A lone tyrosine stands out in this site on tetrahydrodipicolinate N-succinyltransferase, at the end of a short strand flanked by loops bearing nonpolar and acidic side chains.

Target sequence: MAEPVVIEDDAFIGARSMIYSGARVGEGALLGAGSLLTDTIPVIDAATGQELSRGMIPPWTVAVPAHRSRDFTGGTFGLPCMLVIKHLKKGERHDKAKLNDAVRAQPPARPTL

Starting minibinder, 70 residues: SRYEITAVLLDADDRVSVTIRLRDGREIQIVVEPNGRVRIFFSSGGRISRSIRELIAAARAAAERARRRR

The two are predicted to dock like this:
């Protein structure tokens, strides 16, 4: 039986995003442009580095596409993930401007990386 | 109507691509795999109503009709 795609109320899906069977976008979540969400994509909390889920974006969060380094016998490579960068208040209205503000407000990895 | 199916394309791998235009002019493409899984492509950004289940169901029905006609 094919797994459903679930996109809950008030979710904002950024342009050029792709969402596959088995994925779930929580109520009021805001996904950045170019998101890829499948049931195998890790969803990671930016503040702690903890994997929250695979394929499930928590409600009332801002998530953006990102990559996580993984080691293989042939080298270290970046693999796609979704990164939760901000928690919204339940019921907080959102739009493209709020997403842009959230991305800009994150501390840059540079120069400290 | 709340949406309109504007294209249905069956390919050689039995995938069916269903293009849907929403009332606000946005387009969504839903690709229905032979095994029933779907991939949903959003061309422009926007808030999604609770109608996504209805759109998926419409795409599945269109895919079934296309496969019967080949």
């Amino acid at each position: 039986m094919a797994e459903p795609v679930v996109i809950e109320d008030d979710a904002f899906i950024g342009a050029r995003s792709m969402i596959y069977s088995g994925a779930r976008v929580g109520e009021g979540a805001l996904l950045g442009a170019g998101s890829l969400l499948t049931d195998t994509i890790p969803v990671i909390d930016a503040a702690t580095g903890q994997e929250l889920s695979r394929g499930m974006i928590p409600p009332w969060t801002v998530a953006v596409p990102a990559h996580r380094s993984r080691d293989f016998t042939g080298g270290t490579f970046g693999l796609p993930c979704m990164l939760v960068i901000k928690h919204l208040k339940k019921g907080e209205r959102h739009d493209k401007a709020k997403l842009n503000d959230a991305v800009r407000a994150q501390p840059p990895a540079r120069p400290t990386l | 109507s709340r949406y309109e199916i504007t294209a249905v394309l069956l390919d050689a791998d039995d995938r069916v691509s269903v293009t849907i235009r929403l009332r606000d002019g946005r387009e969504i493409q839903i690709v229905v795999e032979p095994n029933g899984r779907v991939r949903i492509f959003f061309s422009s950004g926007g808030r999604i109503s609770r109608s996504i289940r209805e759109l998926i169901a419409a795409a599945r029905a269109a895919a079934e009709r296309a496969r019967r006609r080949r």

The binder's fourth strand paired with the target's Arg16 to Ser21, while its next loop and helix lay against the target's Ile7. All structures were predicted by computer, and all outcomes were calculated from their interfaces rather than measured. Each step edited the baseline, the best binder so far.

## Step 1: Position 39

Leucine went in place of Arg39, a strand residue resting on the target's Tyr20. The edit was predicted to boost binding and entered the baseline. Leucine kept that contact, while the binder's Glu33 gained packing and a hydrogen bond with Tyr20, and its Arg37 a salt bridge with the target's Glu3. The shorter side chain may have let its neighbours settle closer.

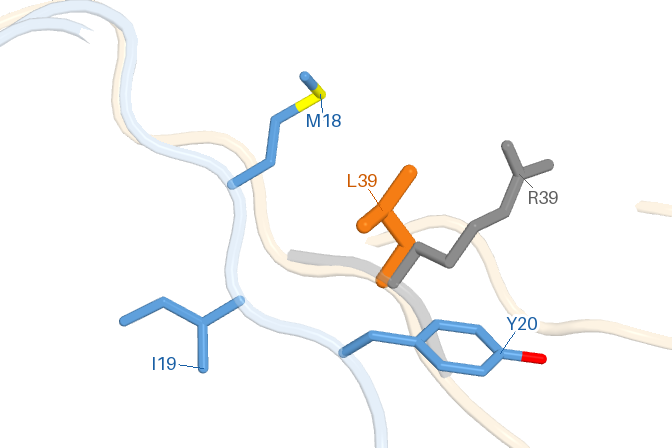
Leucine (orange) in place of Arg39 (gray), with the target's Met18, Ile19 and Tyr20 in blue. Dashes in these pictures mark polar contacts in a single prediction; a bond that most other predictions lack is treated as absent in the text.

## Step 2: Positions 35, 37, 39 and 40

This step put leucine in place of Asn35, lysine in place of both Arg37 and Ile40, and phenylalanine in place of Leu39. On the target, Asn35 had grazed Ala2, Arg37 and Leu39 had met Tyr20, and Ile40 had covered Val5. Predicted binding diminished sharply, and no reliable complex emerged. Burying a charge at position 40 was a plausible cause, though untested alone.

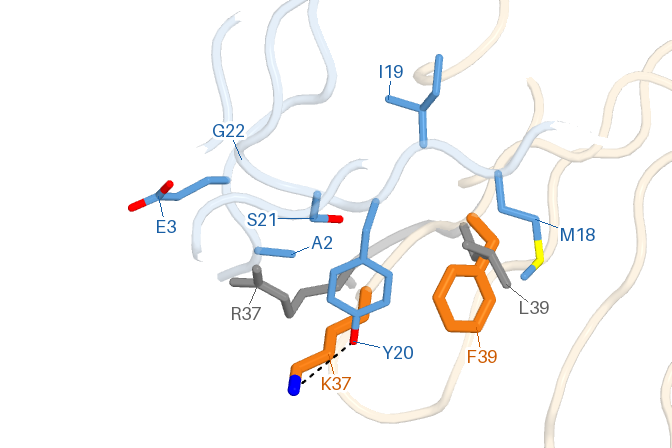
Lysine in place of Arg37 and phenylalanine in place of Leu39, near the target's Glu3 and Tyr20.

## Step 3: Positions 39, 41 and 47

Glutamine went in place of Leu39, leucine in place of Phe41 and lysine in place of Arg47. Their target partners had been Tyr20, Arg16 with Met18, and Asp10, respectively. The set was predicted to diminish binding. Glutamine hydrogen-bonded to Tyr20, leucine kept only Met18, and lysine moved to the target's Phe12. The binder's Glu33 lost Tyr20, perhaps outweighing the new bond.

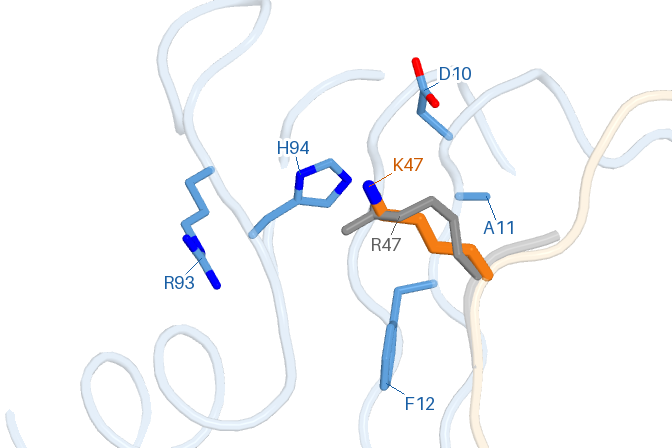
Lysine in place of Arg47, near the target's Asp10 and Phe12.

## Step 4: Positions 37, 42, 44 and 46

The edits were tyrosine in place of Arg37, glutamate in place of Phe42, leucine in place of Ser44 and lysine in place of Gly46. Arg37 had met the target's Tyr20 region, Phe42 had nestled among its Ile7, Ile13 and Ile19, and the other two had adjoined Ile13. Together they were predicted to diminish binding greatly. The binder could not be placed reliably, possibly because those isoleucines could not accommodate a charge.

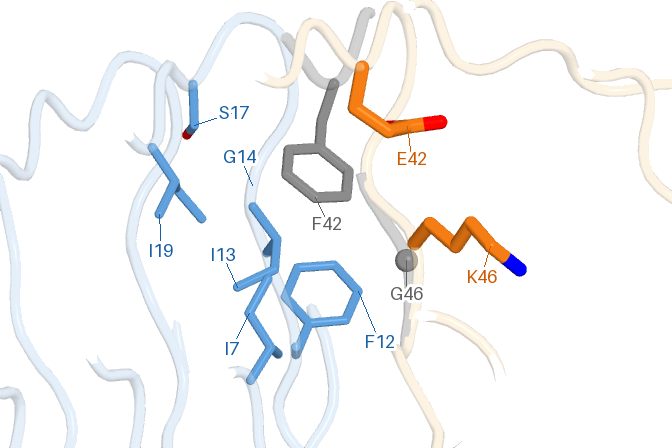
Glutamate in place of Phe42 and lysine in place of Gly46, with the target's Ile7, Ile13 and Ile19.

## Step 5: Positions 37, 39 and 50

Phenylalanine went in place of Arg37, isoleucine in place of Leu39 and asparagine in place of Arg50. On the target, Arg37 had formed salt bridges with Glu3 and Asp39, Leu39 had touched Tyr20, and Arg50 had touched Asp9. Modelled binding diminished steeply. Isoleucine still met Tyr20, but the bridges, the Asp9 contact and the binder's Glu33 bond to Tyr20 vanished, losses that probably added up.

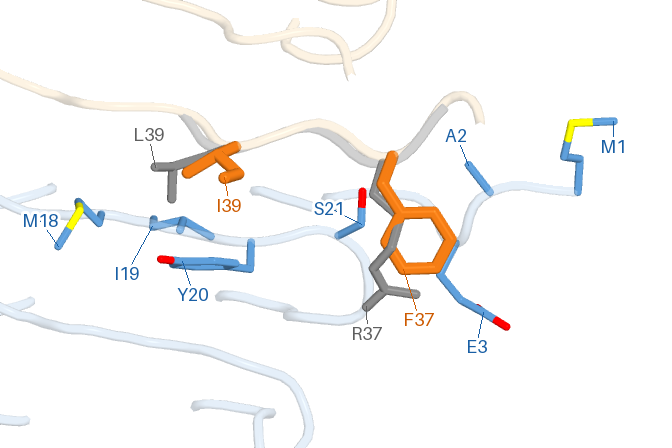
Phenylalanine in place of Arg37 and isoleucine in place of Leu39, by the target's Ala2, Tyr20 and Ser21.

## Step 6: Positions 39, 47 and 52

Next came phenylalanine in place of Leu39, tyrosine in place of Arg47 and valine in place of Ile52, which had touched the target's Tyr20, Asp10 and Ile7, respectively. This combination was predicted to diminish binding. All those contacts survived, and tyrosine also reached the target's Phe12, Arg93 and His94 backbone, so the contacts did not explain the decline.

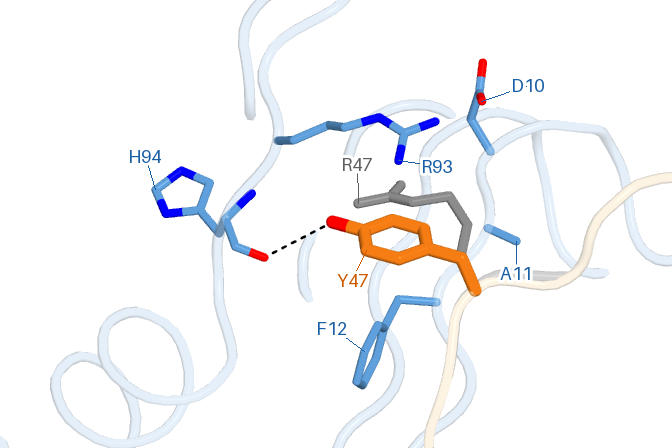
Tyrosine in place of Arg47, among the target's Asp10, Phe12, Arg93 and His94.

## Step 7: Positions 35, 41 and 53

Aspartate went in place of both Asn35 and Arg53, and lysine in place of Phe41. Only Phe41 had made substantial contact, with the target's Arg16 and Met18. A boost in binding was predicted, and all three edits were carried forward. Lysine kept Met18, and the binder's Ser43 gained a backbone hydrogen bond with Arg16. Longer strand pairing may have helped, though no single edit could be credited.

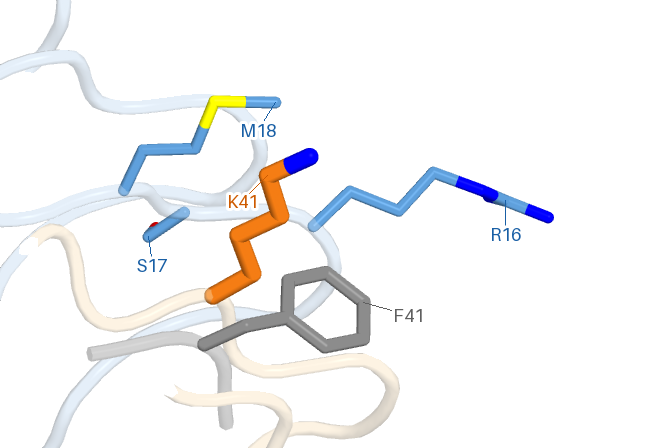
Lysine in place of Phe41, beside the target's Arg16, Ser17 and Met18.

## Step 8: Positions 9, 15, 43 and 47

This step put glutamate in place of Leu9 and Ser43, and asparagine in place of Arg15 and Arg47. Ser43 had bonded to the target's Arg16 backbone and Arg47 had leaned on its Phe12 and Arg93; the others had no lasting contact. Predicted to boost binding, the variant became the baseline. Glu43 added a salt bridge with Arg16, and Asn47 hydrogen-bonded to the target's Ala11 backbone. Either could have contributed, as could removing a positive charge near Arg93.

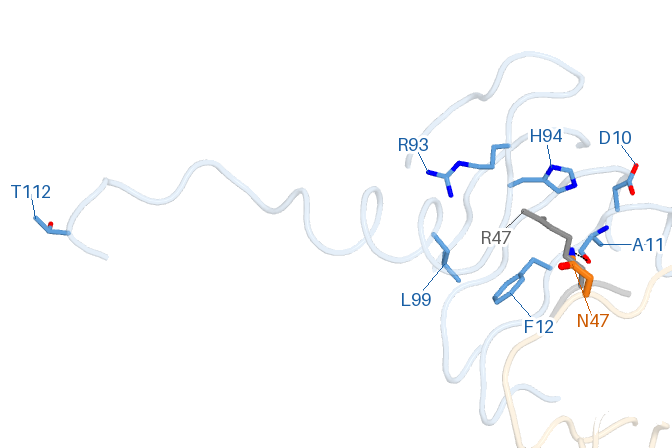
Asparagine in place of Arg47, near the target's Ala11, Phe12 and Arg93.

## Step 9: Positions 39, 41, 46 and 49

The edits were tryptophan in place of Leu39, histidine in place of Lys41, leucine in place of Gly46 and isoleucine in place of Ser49. Between them, the old residues had contacted the target's Tyr20, Met18, Ile13 backbone and Asp9. Computed binding was greatly diminished, with no dependable placement. Added bulk may have obstructed the backbone pairing.

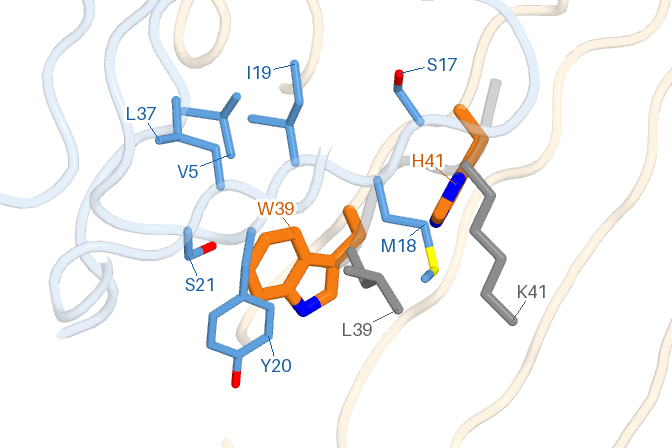
Tryptophan in place of Leu39 and histidine in place of Lys41, overlaid on the baseline's pose by the target's Met18 and Tyr20.

## Step 10: Position 42

Histidine went in place of Phe42, whose ring had sat against the target's Ile7, Ile13 and Ile19. This edit alone was predicted to diminish binding severely. Backbone bonds to the target's Arg16 and Ser17 remained, but the side chain's packing disappeared, although the binder's Ser49 picked up Ile7. A polar ring probably suited this greasy patch poorly.

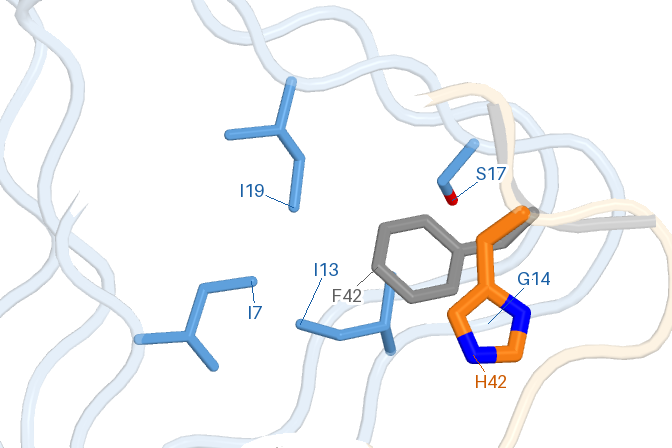
Histidine in place of Phe42, with the target's Ile7, Ile13 and Ile19.

## Step 11: Positions 35, 39, 40 and 44

Serine went in place of Asp35, glutamine in place of Leu39, valine in place of Ile40 and alanine in place of Ser44. Leu39 had spanned the target's Met18 and Tyr20, Ile40 had covered its Val5, and the others had only brushed it. Predicted binding diminished heavily. Valine kept Val5, but glutamine gave up Met18 and bonded to Tyr20, which the binder's Glu33 again lost. Glutamine may have competed for the tyrosine's hydroxyl.

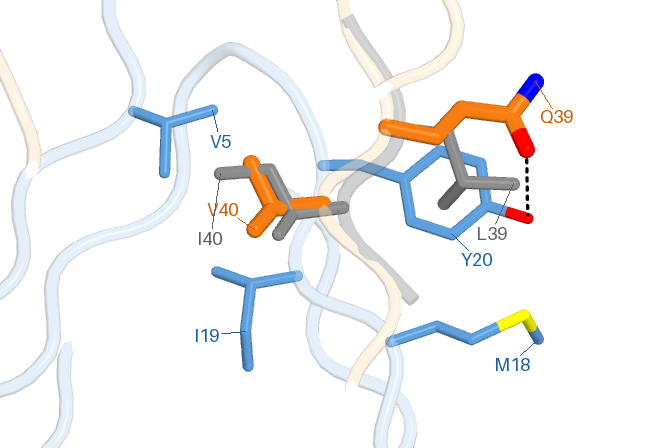
Valine in place of Ile40 and glutamine in place of Leu39, with the target's Val5, Met18 and Tyr20.

## Step 12: Position 35

Serine in place of Asp35, which had skimmed the target's Ala2, was now tried alone. Predicted binding stayed about level, and the baseline stood. The contact remained faint, suggesting that the previous loss involved the other edits.

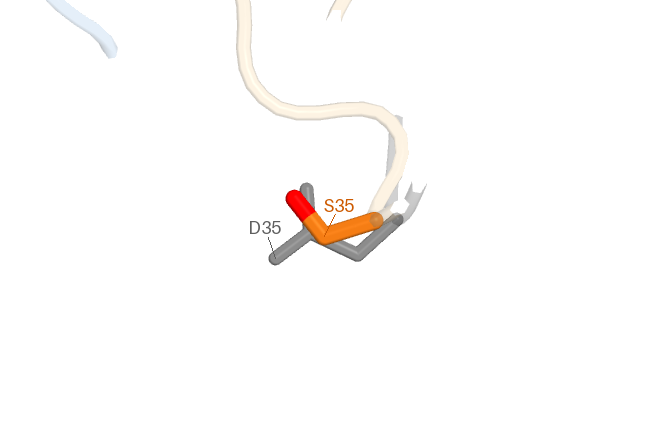
Serine in place of Asp35, with no target residue near enough to show.

## Step 13: Position 43

Glutamine went in place of Glu43, the salt-bridge partner of the target's Arg16. Little change in binding was predicted, so glutamate stayed. The bridge disappeared while the backbone bond held, implying that the charge pair contributed little.

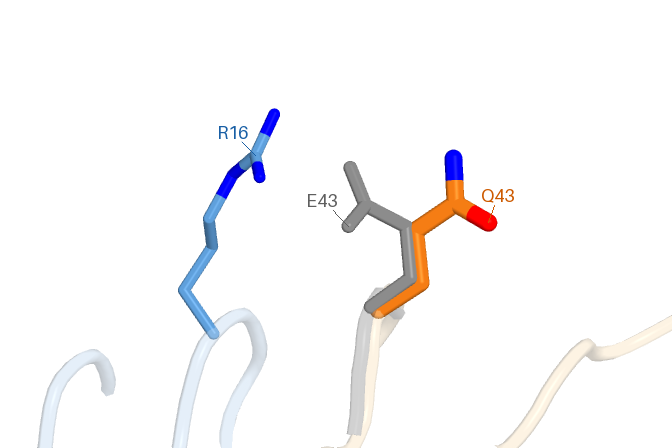
Glutamine in place of Glu43, beside the target's Arg16.

## Step 14: Position 42

Leucine was tried in place of Phe42, the ring against the target's isoleucine cluster. Binding was predicted to hold roughly steady, and phenylalanine was retained. Like histidine, leucine kept the backbone bonds and lost the packing, while the binder's Ser49 reached the target's Ile7. Contacts therefore did not separate the two edits; leucine's nonpolar character probably did.

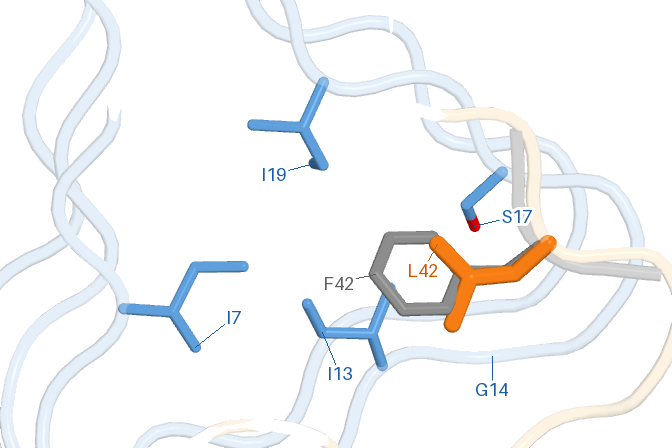
Leucine in place of Phe42, with the target's Ile7, Ile13 and Ile19.

## Step 15: Positions 39, 43 and 53

This step put arginine in place of Leu39, aspartate in place of Glu43 and asparagine in place of Asp53. On the target, Leu39 had touched Met18 and Tyr20, Glu43 had paired with Arg16, and Asp53 had grazed Val5. The trio was predicted to diminish binding strongly. Arginine kept leucine's partners, but the salt bridge broke and the binder's Arg37 left the target's Ala2. Steps 1 and 13 made arginine a likelier cause than the lost bridge.

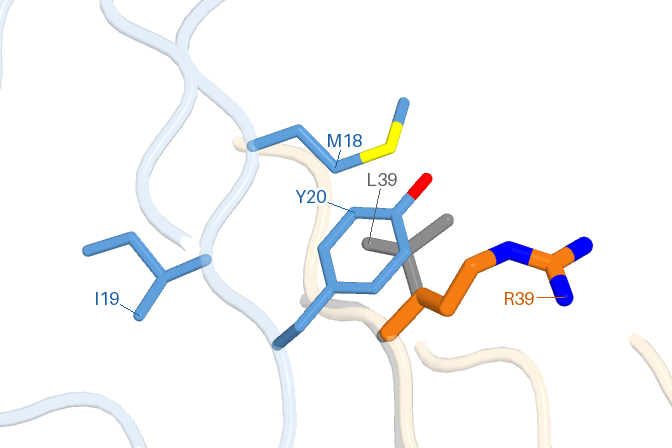
Arginine in place of Leu39, by the target's Met18 and Tyr20.

## Step 16: Position 37

Serine went in place of Arg37, which by now lay against the target's Ala2, Tyr20 and Ser21. Modelled binding was essentially unchanged, and the edit was not adopted. Serine touched only Tyr20, so arginine's longer reach appeared dispensable in this baseline.

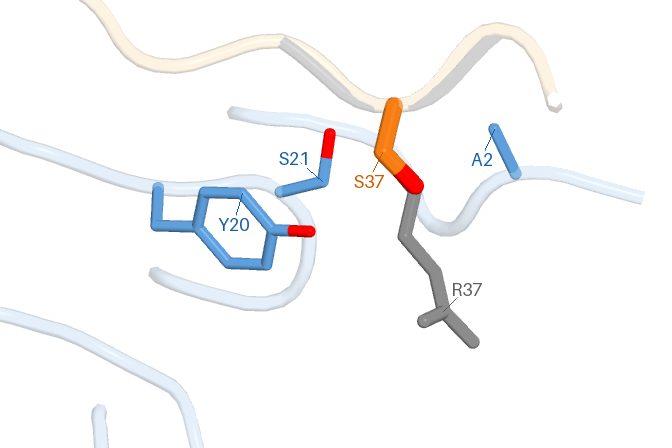
Serine in place of Arg37, with the target's Ala2, Tyr20 and Ser21.

## Step 17: Positions 41, 45 and 50

The edits were leucine in place of Lys41, tryptophan in place of Gly45 and histidine in place of Arg50. Lys41 had rested on the target's Met18, Gly45 had skirted its Phe12 to Ala15, and Arg50 had brushed its Asp9. Expected binding diminished substantially. Tryptophan reached the target's Gly14, Lys96 and Leu99, but the binder's Glu43 lost both its backbone bond and its salt bridge to the target's Arg16. The large ring may have displaced the loop.

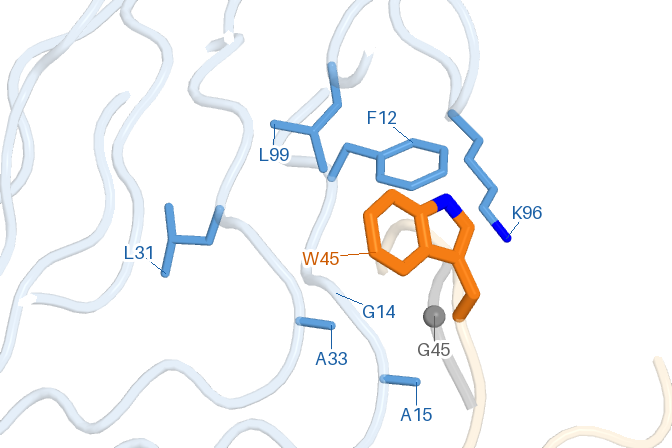
Tryptophan in place of Gly45, near the target's Gly14, Lys96 and Leu99.

## Step 18: Positions 39, 45, 47 and 50

Methionine went in place of Leu39, glutamate in place of Gly45, histidine in place of Asn47 and glutamine in place of Arg50. Leu39 had covered the target's Met18 and Tyr20, Asn47 had bonded to its Ala11, and the others had made glancing contact. Binding was predicted to stay much the same, leaving the baseline intact. Methionine kept leucine's partners, glutamate formed a salt bridge with the target's Lys96, and histidine traded Ala11 for the target's Phe12 and His94. Gains and losses may have cancelled.

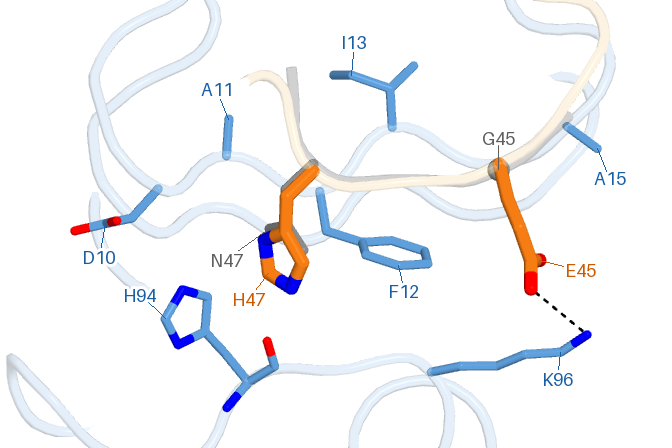
Glutamate in place of Gly45 and histidine in place of Asn47, with the target's Phe12, His94 and Lys96.

## What the predictions favored

The best design combined the edits of steps 1, 7 and 8, which together were predicted to boost binding greatly over the start, with a confidently modelled interface.

Final sequence: SRYEITAVELDADDNVSVTIRLRDGREIQIVVEPDGRVLIKFESGGNISRSIDELIAAARAAAERARRRR

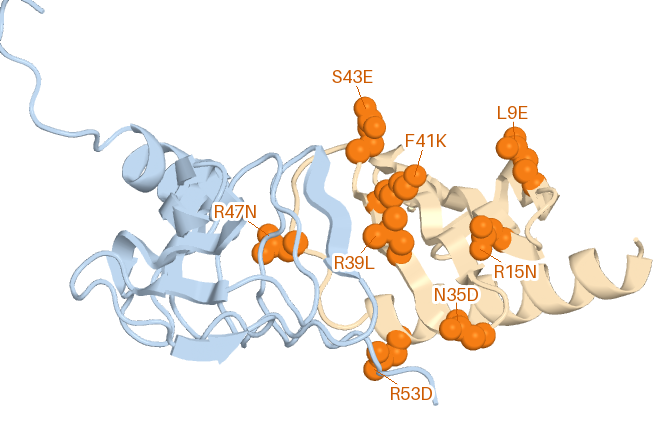
The final complex, with the target pale blue, the binder pale orange and side chains changed from the start as orange spheres.

The predictions favored a binder built on backbone pairing, with its Val38, Ile40, Phe42 and Glu43 bonded along the target's Arg16 to Ser21, and its Gly46 to the target's Ile13. Nonpolar side chains at binder positions 40, 42, 48 and 52 covered the target's Val5 and isoleucines, and position 42 accepted phenylalanine or leucine. Around the target's Tyr20, the preferred arrangement was the binder's Leu39 beside a hydrogen-bonding Glu33, with methionine at 39 tolerated in one combination. The binder's Lys41 and Asn47 arrived in favorable groups, while positions 35, 37 and 43 each tolerated a neutral polar replacement.

The predictions argued most directly against histidine at binder position 42 and arginine at 39. Grouped edits also cast doubt on charges at 40 or 42, on glutamine, isoleucine or aromatic rings at 39, and on tryptophan at 45 or large residues at 46. Preserving the paired backbone and its nonpolar cover appeared to matter more than adding contacts at the rim.